Scientist: The target is a Propionibacteriales protein containing a ferric siderophore reductase C-terminal domain. Its site is built mostly from helices and loops, and our binder is a helical miniprotein of 74 residues.

Target sequence: MTDGPTTGRFGPFFALEVVPATVDLSTAGWLPVTDLVTDPDRLTGRTRATQVALRKYQTAALEGDAAWRVAASVTQLGVGARLIAVALALTVDGADLPPLERLVFQDRLGGPYPLAVTAAHEPPAARAAAGAWPRVVLEWAGPVTRASIDRHGLSPRVAWGNVASAVAGAAKMIAAADRAAGERARMLAAQALGLHELDGTGSSEADGAYRRRSCCLIYRLYDDPMFCVDCVLATRATT

Starting binder: MKLKEVLKNEELTAKELFKEIVKYAFKYGGASGLVAAQFIAALNAKDEKETKKLFKEVLKALEKIEKEEEEKKK

A model of the two together, with the target as the first chain:
């Protein structure tokens, strides 16, 4: 119980803190991760802030629904990738995977948003842990992904491609930090990429590289033909 | 511009660093998702100096991935 979660040995994007039961969550600025879905304004507000921030960096004339969809993709990817990175790191380390309902975050827009698990201060719950890897990917990132599709108009192909890219990216980051852990992370990533929701999003190449079939829409920030070429490979499918 | 040269260049703006991050994230395939999420989190830093610092941290992470990928091919 007192072992705590990872301390970010793979980098700060993989860190999961523990908030003691004695801490008043709201006074300390901790919100349930589920608030991104259950609060009608939380995810939308985060997406609007992202849209504003992206305007500083775009060179393309991107407006209206197209600009919104890019911001929605970037926000869903950013929220989901942090959750997926932590789930993979905990699994690599053989640690328990808390259920989504025990995860809390601080709604900061800069840097890796703080992510923690609450200590149990309630009566013992029937849900003491999340499902095992790879199902936890869907448990933790699925709700925000579906909300992004339903509320923000993000295409399902883009949204689930973002989840798959986050899985593959987390494994590469772990491998870059720790080669032995990276070998385990690549096997676990391959398992997750086989989930029904993800197996149509891309392909694994002989060198272990994941090639995505759909674009995360970031290329639309630029007029550069180089980015357009990269996305053509992501859209090419076999018959 | 090579990733090592990007990291050494003190004159690149945050906007230029952002474009380099996007370029290298696509180059390394699956890394694009997580690395993109890391720099997106950096977008709302308080000023350009801190933004450039955070973007360079992302580029350093991409450099580590590049080195690991090269070692894997040997």
């Amino acid at each position: 119980m007192t072992d705590g979660p990872t301390t970010g040995r793979f980098g700060p994007f993989f860190a999961l803190e523990v908030v003691p039961a004695t801490v008043d969550l709201s006074t300390a600025g901790w919100l349930p991760v589920t608030d991104l879905v259950t609060d009608p304004d939380r995810l939308t507000g985060r997406t609007r802030a992202t849209q504003v921030a992206l305007r500083k960096y775009q060179t393309a004339a991107l407006e209206g629904d197209a600009a919104w969809r890019v911001a929605a993709s970037v926000t869903q990817l950013g929220v989901g990738a942090r959750l997926i990175a932590v789930a993979l790191a905990l699994t690599v380390d053989g640690a328990d995977l808390p259920p989504l309902e025990r995860l809390v975050f601080q709604d900061r827009l800069g840097g890796p948003y703080p992510l923690a698990v609450t200590a149990a201060h309630e009566p013992p719950a029937a849900r003491a842990a999340a499902g095992a890897w790879p199902r936890v990917v869907l448990e933790w990132a699925g709700p925000v992904t579906r909300a992004s599709i339903d509320r923000h108009g993000l295409s399902p192909r883009v949204a689930w491609g973002n989840v798959a890219s986050a899985v593959a990216g987390a494994a590469k980051m772990i491998a870059a930090a720790d080669r032995a852990a990276g070998e385990r992370a690549r096997m676990l990533a391959a398992q997750a990429l086989g989930l029904h929701e993800l197996d149509g999003t891309g392909s694994s190449e002989a060198d272990g590289a994941y090639r995505r079939r759909s674009c995360c829409l970031i290329y639309r920030l630029y007029d550069d033909p180089m980015f357009c070429v990269d996305c053509v490979l992501a859209t090419r499918a076999t018959t | 511009m090579k990733l090592k040269e990007v990291l050494k260049n003190e004159e690149l703006t945050a906007k230029e660093l952002f474009k380099e991050i996007v370029k290298y994230a696509f180059k390394y395939g699956g890394a694009s998702g997580l690395v993109a999420a890391q720099f997106i989190a950096a977008l709302n830093a308080k000023d350009e100096k801190e933004t450039k610092k955070l973007f360079k941290e992302v580029l350093k992470a991409l450099e580590k991935i590049e080195k690991e990928e090269e070692e894997k091919k040997k």

Colleague: All the structures and shifts in binding we discuss are computed, not measured.

Scientist: The first round makes the binder changes F18Y/E71D. What happens?

Colleague: It ranks worse, so the start remains the current lead. In binder helix 2, F18 lies against the target's Y57, L221 and Y222, while tyrosine keeps only Y57. D71 gains a salt bridge to target R179. The added hydroxyl may suit that hydrophobic patch poorly, though neither change is isolated.

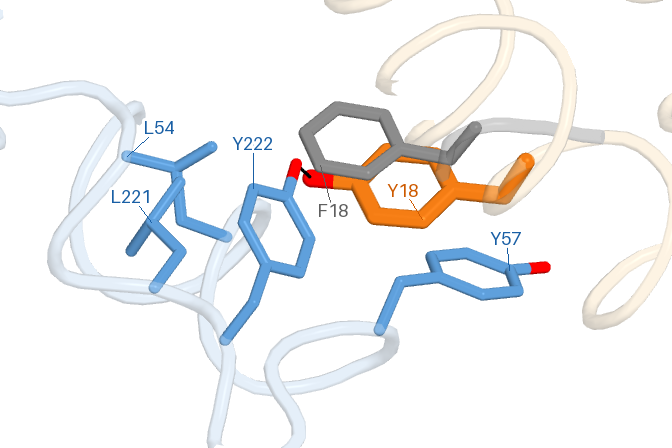
F18Y near target Y57, L221 and Y222, with the old side chain gray, the new one orange and target residues blue. Throughout, dashed lines are the polar contacts of just the one model drawn; only those that persist from model to model count as bonds in the text.

Scientist: What about T51I/I65W, both in helix 4?

Colleague: That pair ranks worse. Position 51 only grazes target Y57 either way. I65 rests on the target's K172 and M173, and the much larger tryptophan trades M173 for A176.

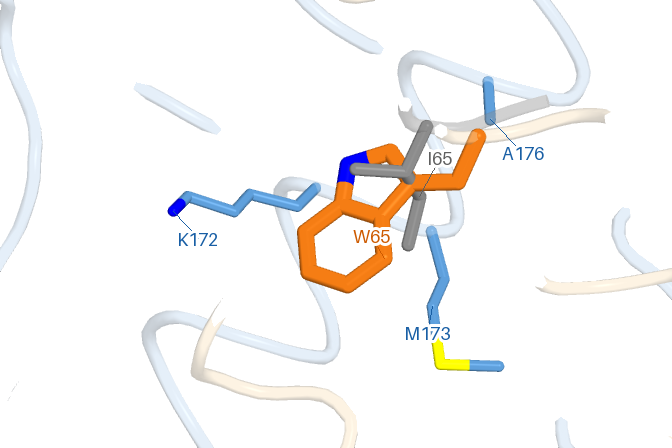
I65W beside target K172, M173 and A176.

Scientist: And L34I/N44D, in helix 3?

Colleague: The ranking hardly moves, so neither is kept. I34 retains the target's F13 and M173 and adds G169 and A170, while position 44 stays against target L109. Extra contacts need not improve a design.

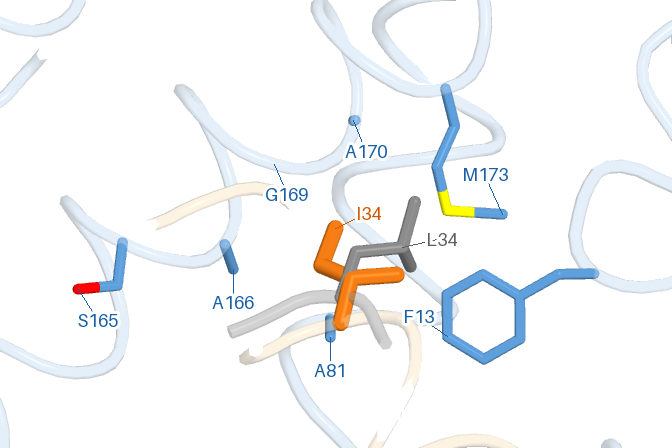
L34I among target F13, G169, A170 and M173.

Scientist: How does A42G/K64E fare?

Colleague: It ranks about level with the current lead, which stays. Both positions are peripheral: 42 exchanges a faint contact with target G111 for one with Y57, and 64 skims target A176 with either charge.

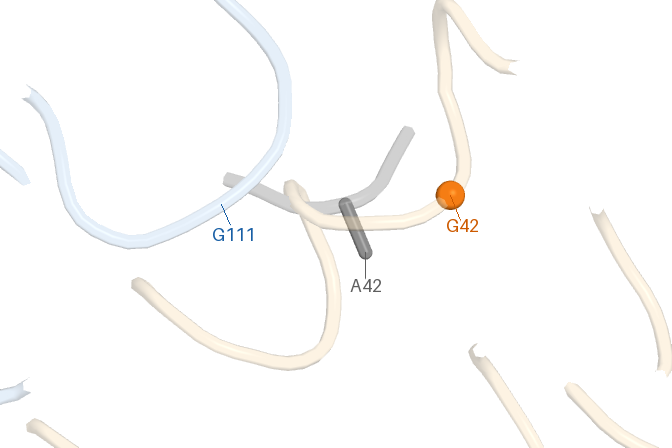
A42G next to target G111.

Scientist: What does I65W do alone?

Colleague: Alone, it ranks worse. Here tryptophan meets the target's K172 and M173 just as isoleucine does, so the contacts don't explain the drop. Its bulk may fit awkwardly.

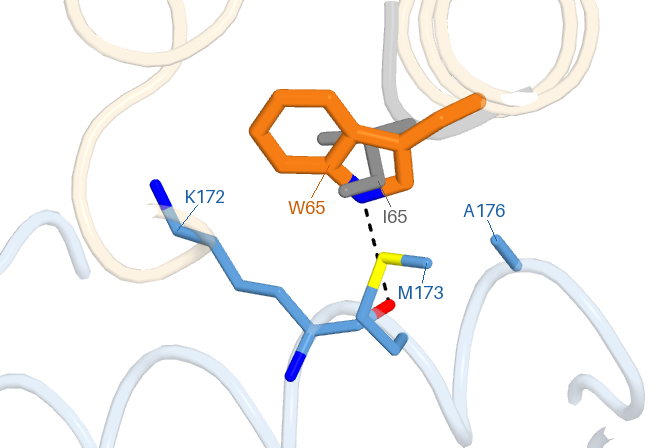
I65W with target K172, M173 and A176.

Scientist: The next round brings K19Y/G29E.

Colleague: This ranks better and becomes the current lead. In helix 2, K19 lies against target Y222. Tyrosine keeps that contact, reaches target F227 and hydrogen-bonds to D224, plausibly because a ring with a polar tip suits this aromatic and acidic loop. In the binder's own loop, E29 brushes the target's S165, K172, Y210 and R212, where glycine has no lasting partner. Either change could contribute.

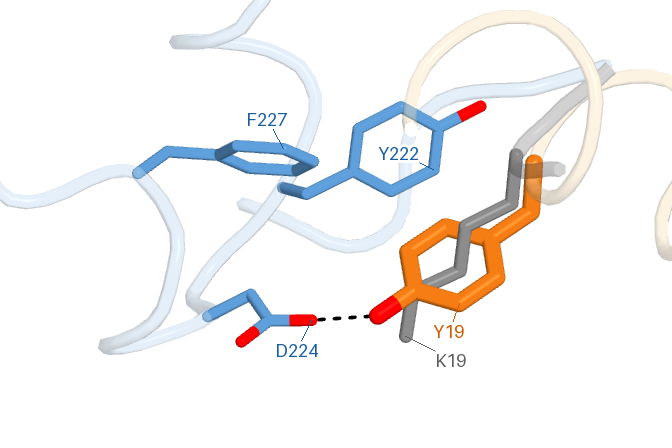
K19Y against target Y222, D224 and F227.

Scientist: Building on that, what comes of F55L/E71F?

Colleague: The rank is essentially unchanged, and the pair is left behind. Leucine at 55 gives up target Y57, while F71 lies more fully along target R179 than glutamate does. These helix 4 effects may cancel, or both may be small.

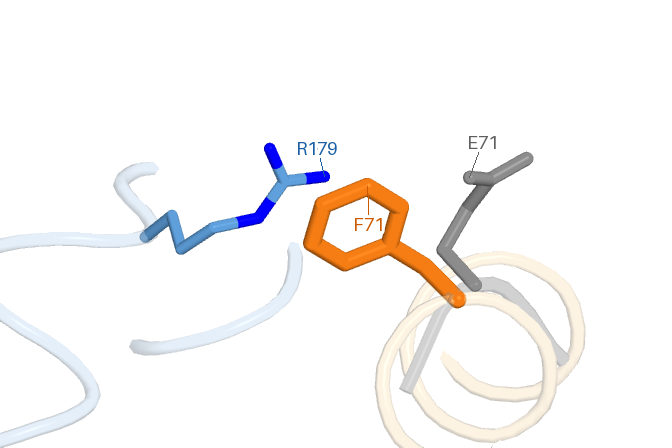
E71F alongside target R179.

Scientist: What if the new tyrosine changes, with Y19I?

Colleague: The design ranks worse. Isoleucine touches target T59 instead of Y222 and F227, and its side chain cannot hydrogen-bond to D224. This single change suggests that the tyrosine matters, without separating ring from hydroxyl.

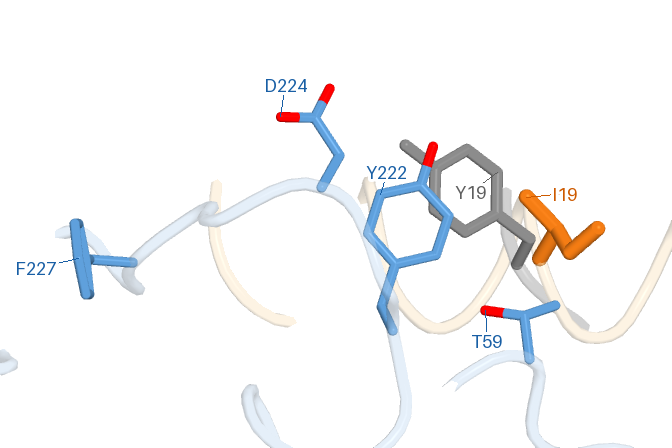
Y19I amid target T59, Y222, D224 and F227.

Scientist: And E29I/L34N?

Colleague: It ranks worse than the current lead. I29 settles against target G169 in place of glutamate's light polar contacts, and N34 puts an amide by the target's hydrophobic F13 and M173. The binder also shifts, with its Y19 and V22 losing target F227. Either polarity swap could be responsible.

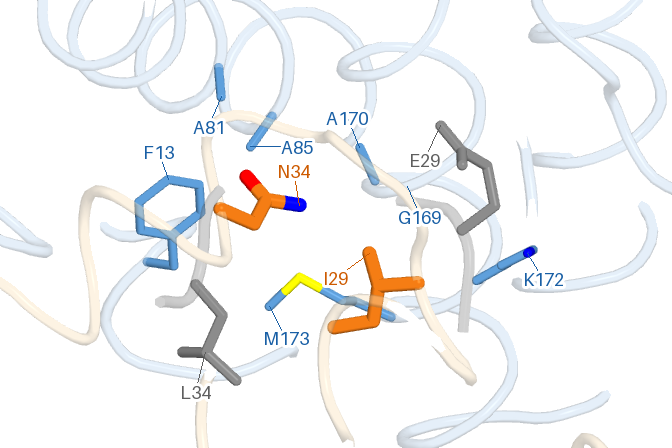
E29I/L34N near target F13, G169 and M173, with the old binder laid onto the new pose.

Scientist: Where does I40Q land?

Colleague: It ranks better and is carried forward. In the preceding lead, this helix 3 isoleucine only skims the target's T50 and L109. Glutamine hydrogen-bonds to T50 and nestles against T75. Its longer, polar side chain probably suits these target threonines better.

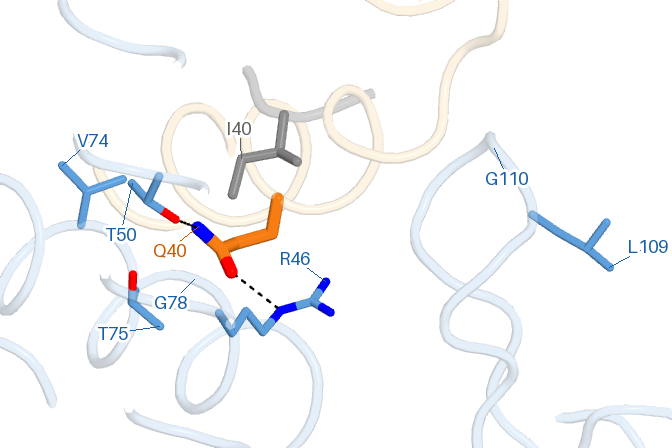
I40Q near target T50, T75 and L109.

Scientist: What does the round with F26H/S32M show?

Colleague: The pair ranks better, giving a new current lead. In helix 2, H26 keeps phenylalanine's target partners, Y219 and F227, and adds M226. In helix 3, S32 makes only glancing contacts, whereas methionine fits against the target's C216, I218 and Y219, perhaps filling hydrophobic space. Binder E29 and the backbone of G30 also gain hydrogen bonds to target S165. The credit belongs to the pair.

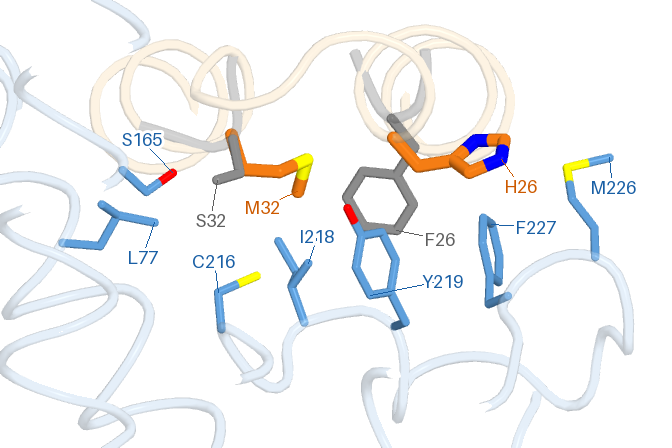
F26H/S32M with target C216, I218, Y219, M226 and F227.

Scientist: How about L43V/I65V?

Colleague: It ranks much the same and isn't adopted. In helix 3, V43 keeps target A49 and exchanges T50 for L109. V65 holds target K172 and adds M173, so smaller hydrophobic residues seem tolerated.

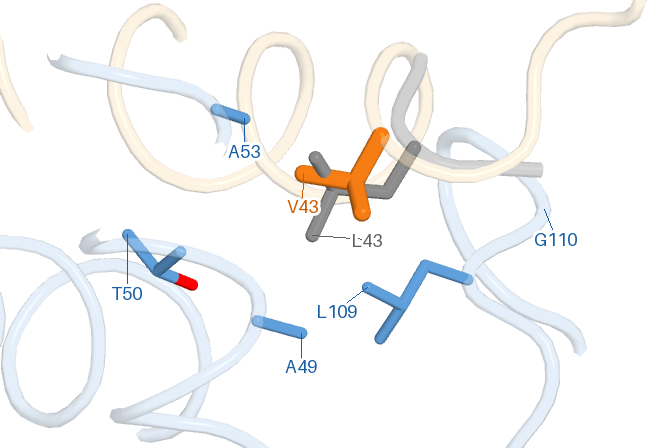
L43V beside target A49, T50 and L109.

Scientist: And L43V by itself?

Colleague: Again there is no real change in rank, so leucine stays. Valine merely grazes the target's A49 and A53, which suggests that leucine's closer fit to A49 and T50 contributes little.

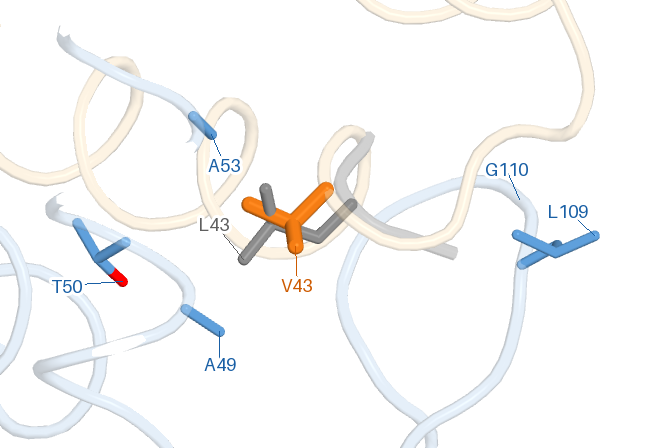
L43V near target A49, T50 and A53.

Scientist: What happens with F18Y/E71K?

Colleague: That ranks far worse. Y18 keeps target Y57 but loses I218, and K71 loses glutamate's light touch on target R179, possibly through charge repulsion. The binder moves, pulling its V22 and H26 off target Y219 and breaking the bond from its E29 to target S165. Both rounds containing F18Y rank worse, which casts suspicion on the hydroxyl, but both also alter position 71.

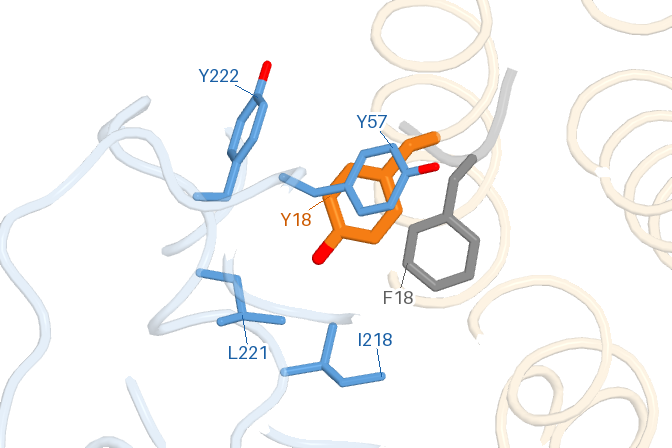
F18Y among target Y57, I218, L221 and Y222.

Scientist: And G33A, in helix 3?

Colleague: It ranks on a par with the current lead, so glycine remains. Alanine rests against the target's L77 and A166, where glycine makes only faint contacts, but binder G30 loses its hydrogen bond to target S165. Gain and loss may balance.

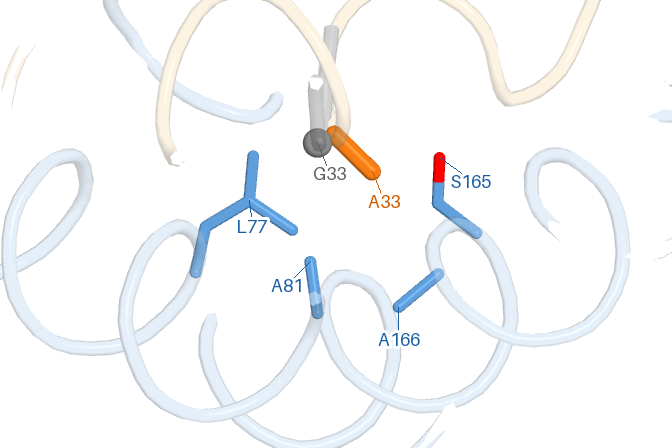
G33A next to target L77, S165 and A166.

Scientist: Which design is best overall?

Colleague: The one carrying K19Y/F26H/G29E/S32M/I40Q. It ranks far better than the start in predicted binding, and its interface is modelled with confidence.

Final binder: MKLKEVLKNEELTAKELFYEIVKYAHKYEGAMGLVAAQFQAALNAKDEKETKKLFKEVLKALEKIEKEEEEKKK

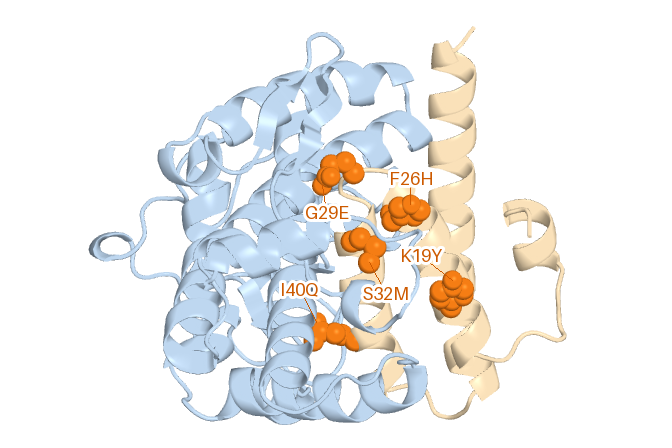
The final complex, with the target pale blue, the binder pale orange and side chains that differ from the start as orange spheres.

Scientist: So what does this target want from a binder?

Colleague: The predictions favor hydrophobic packing combined with well-placed hydrogen bonds. Single changes give the clearest support to tyrosine at 19, facing the target's Y222, D224 and F227, and glutamine at 40, bonding to target T50. Paired changes support histidine at 26 by target M226 and F227, glutamate at 29 by target S165, and a long hydrophobic methionine at 32 by target I218 and Y219.

Around these, binder F18 and F39 cover target Y57, binder L34 meets target F13 and M173, and the binder's acidic E68 and E69 pair with target R179 and K172. Positions 33 and 43 tolerate modest changes in size. The predictions disfavor isoleucine at 19 and bulky tryptophan at 65. Less certainly, since these come in pairs, they argue against added polarity at 18 or 34, a hydrophobic residue at 29 and lysine at 71.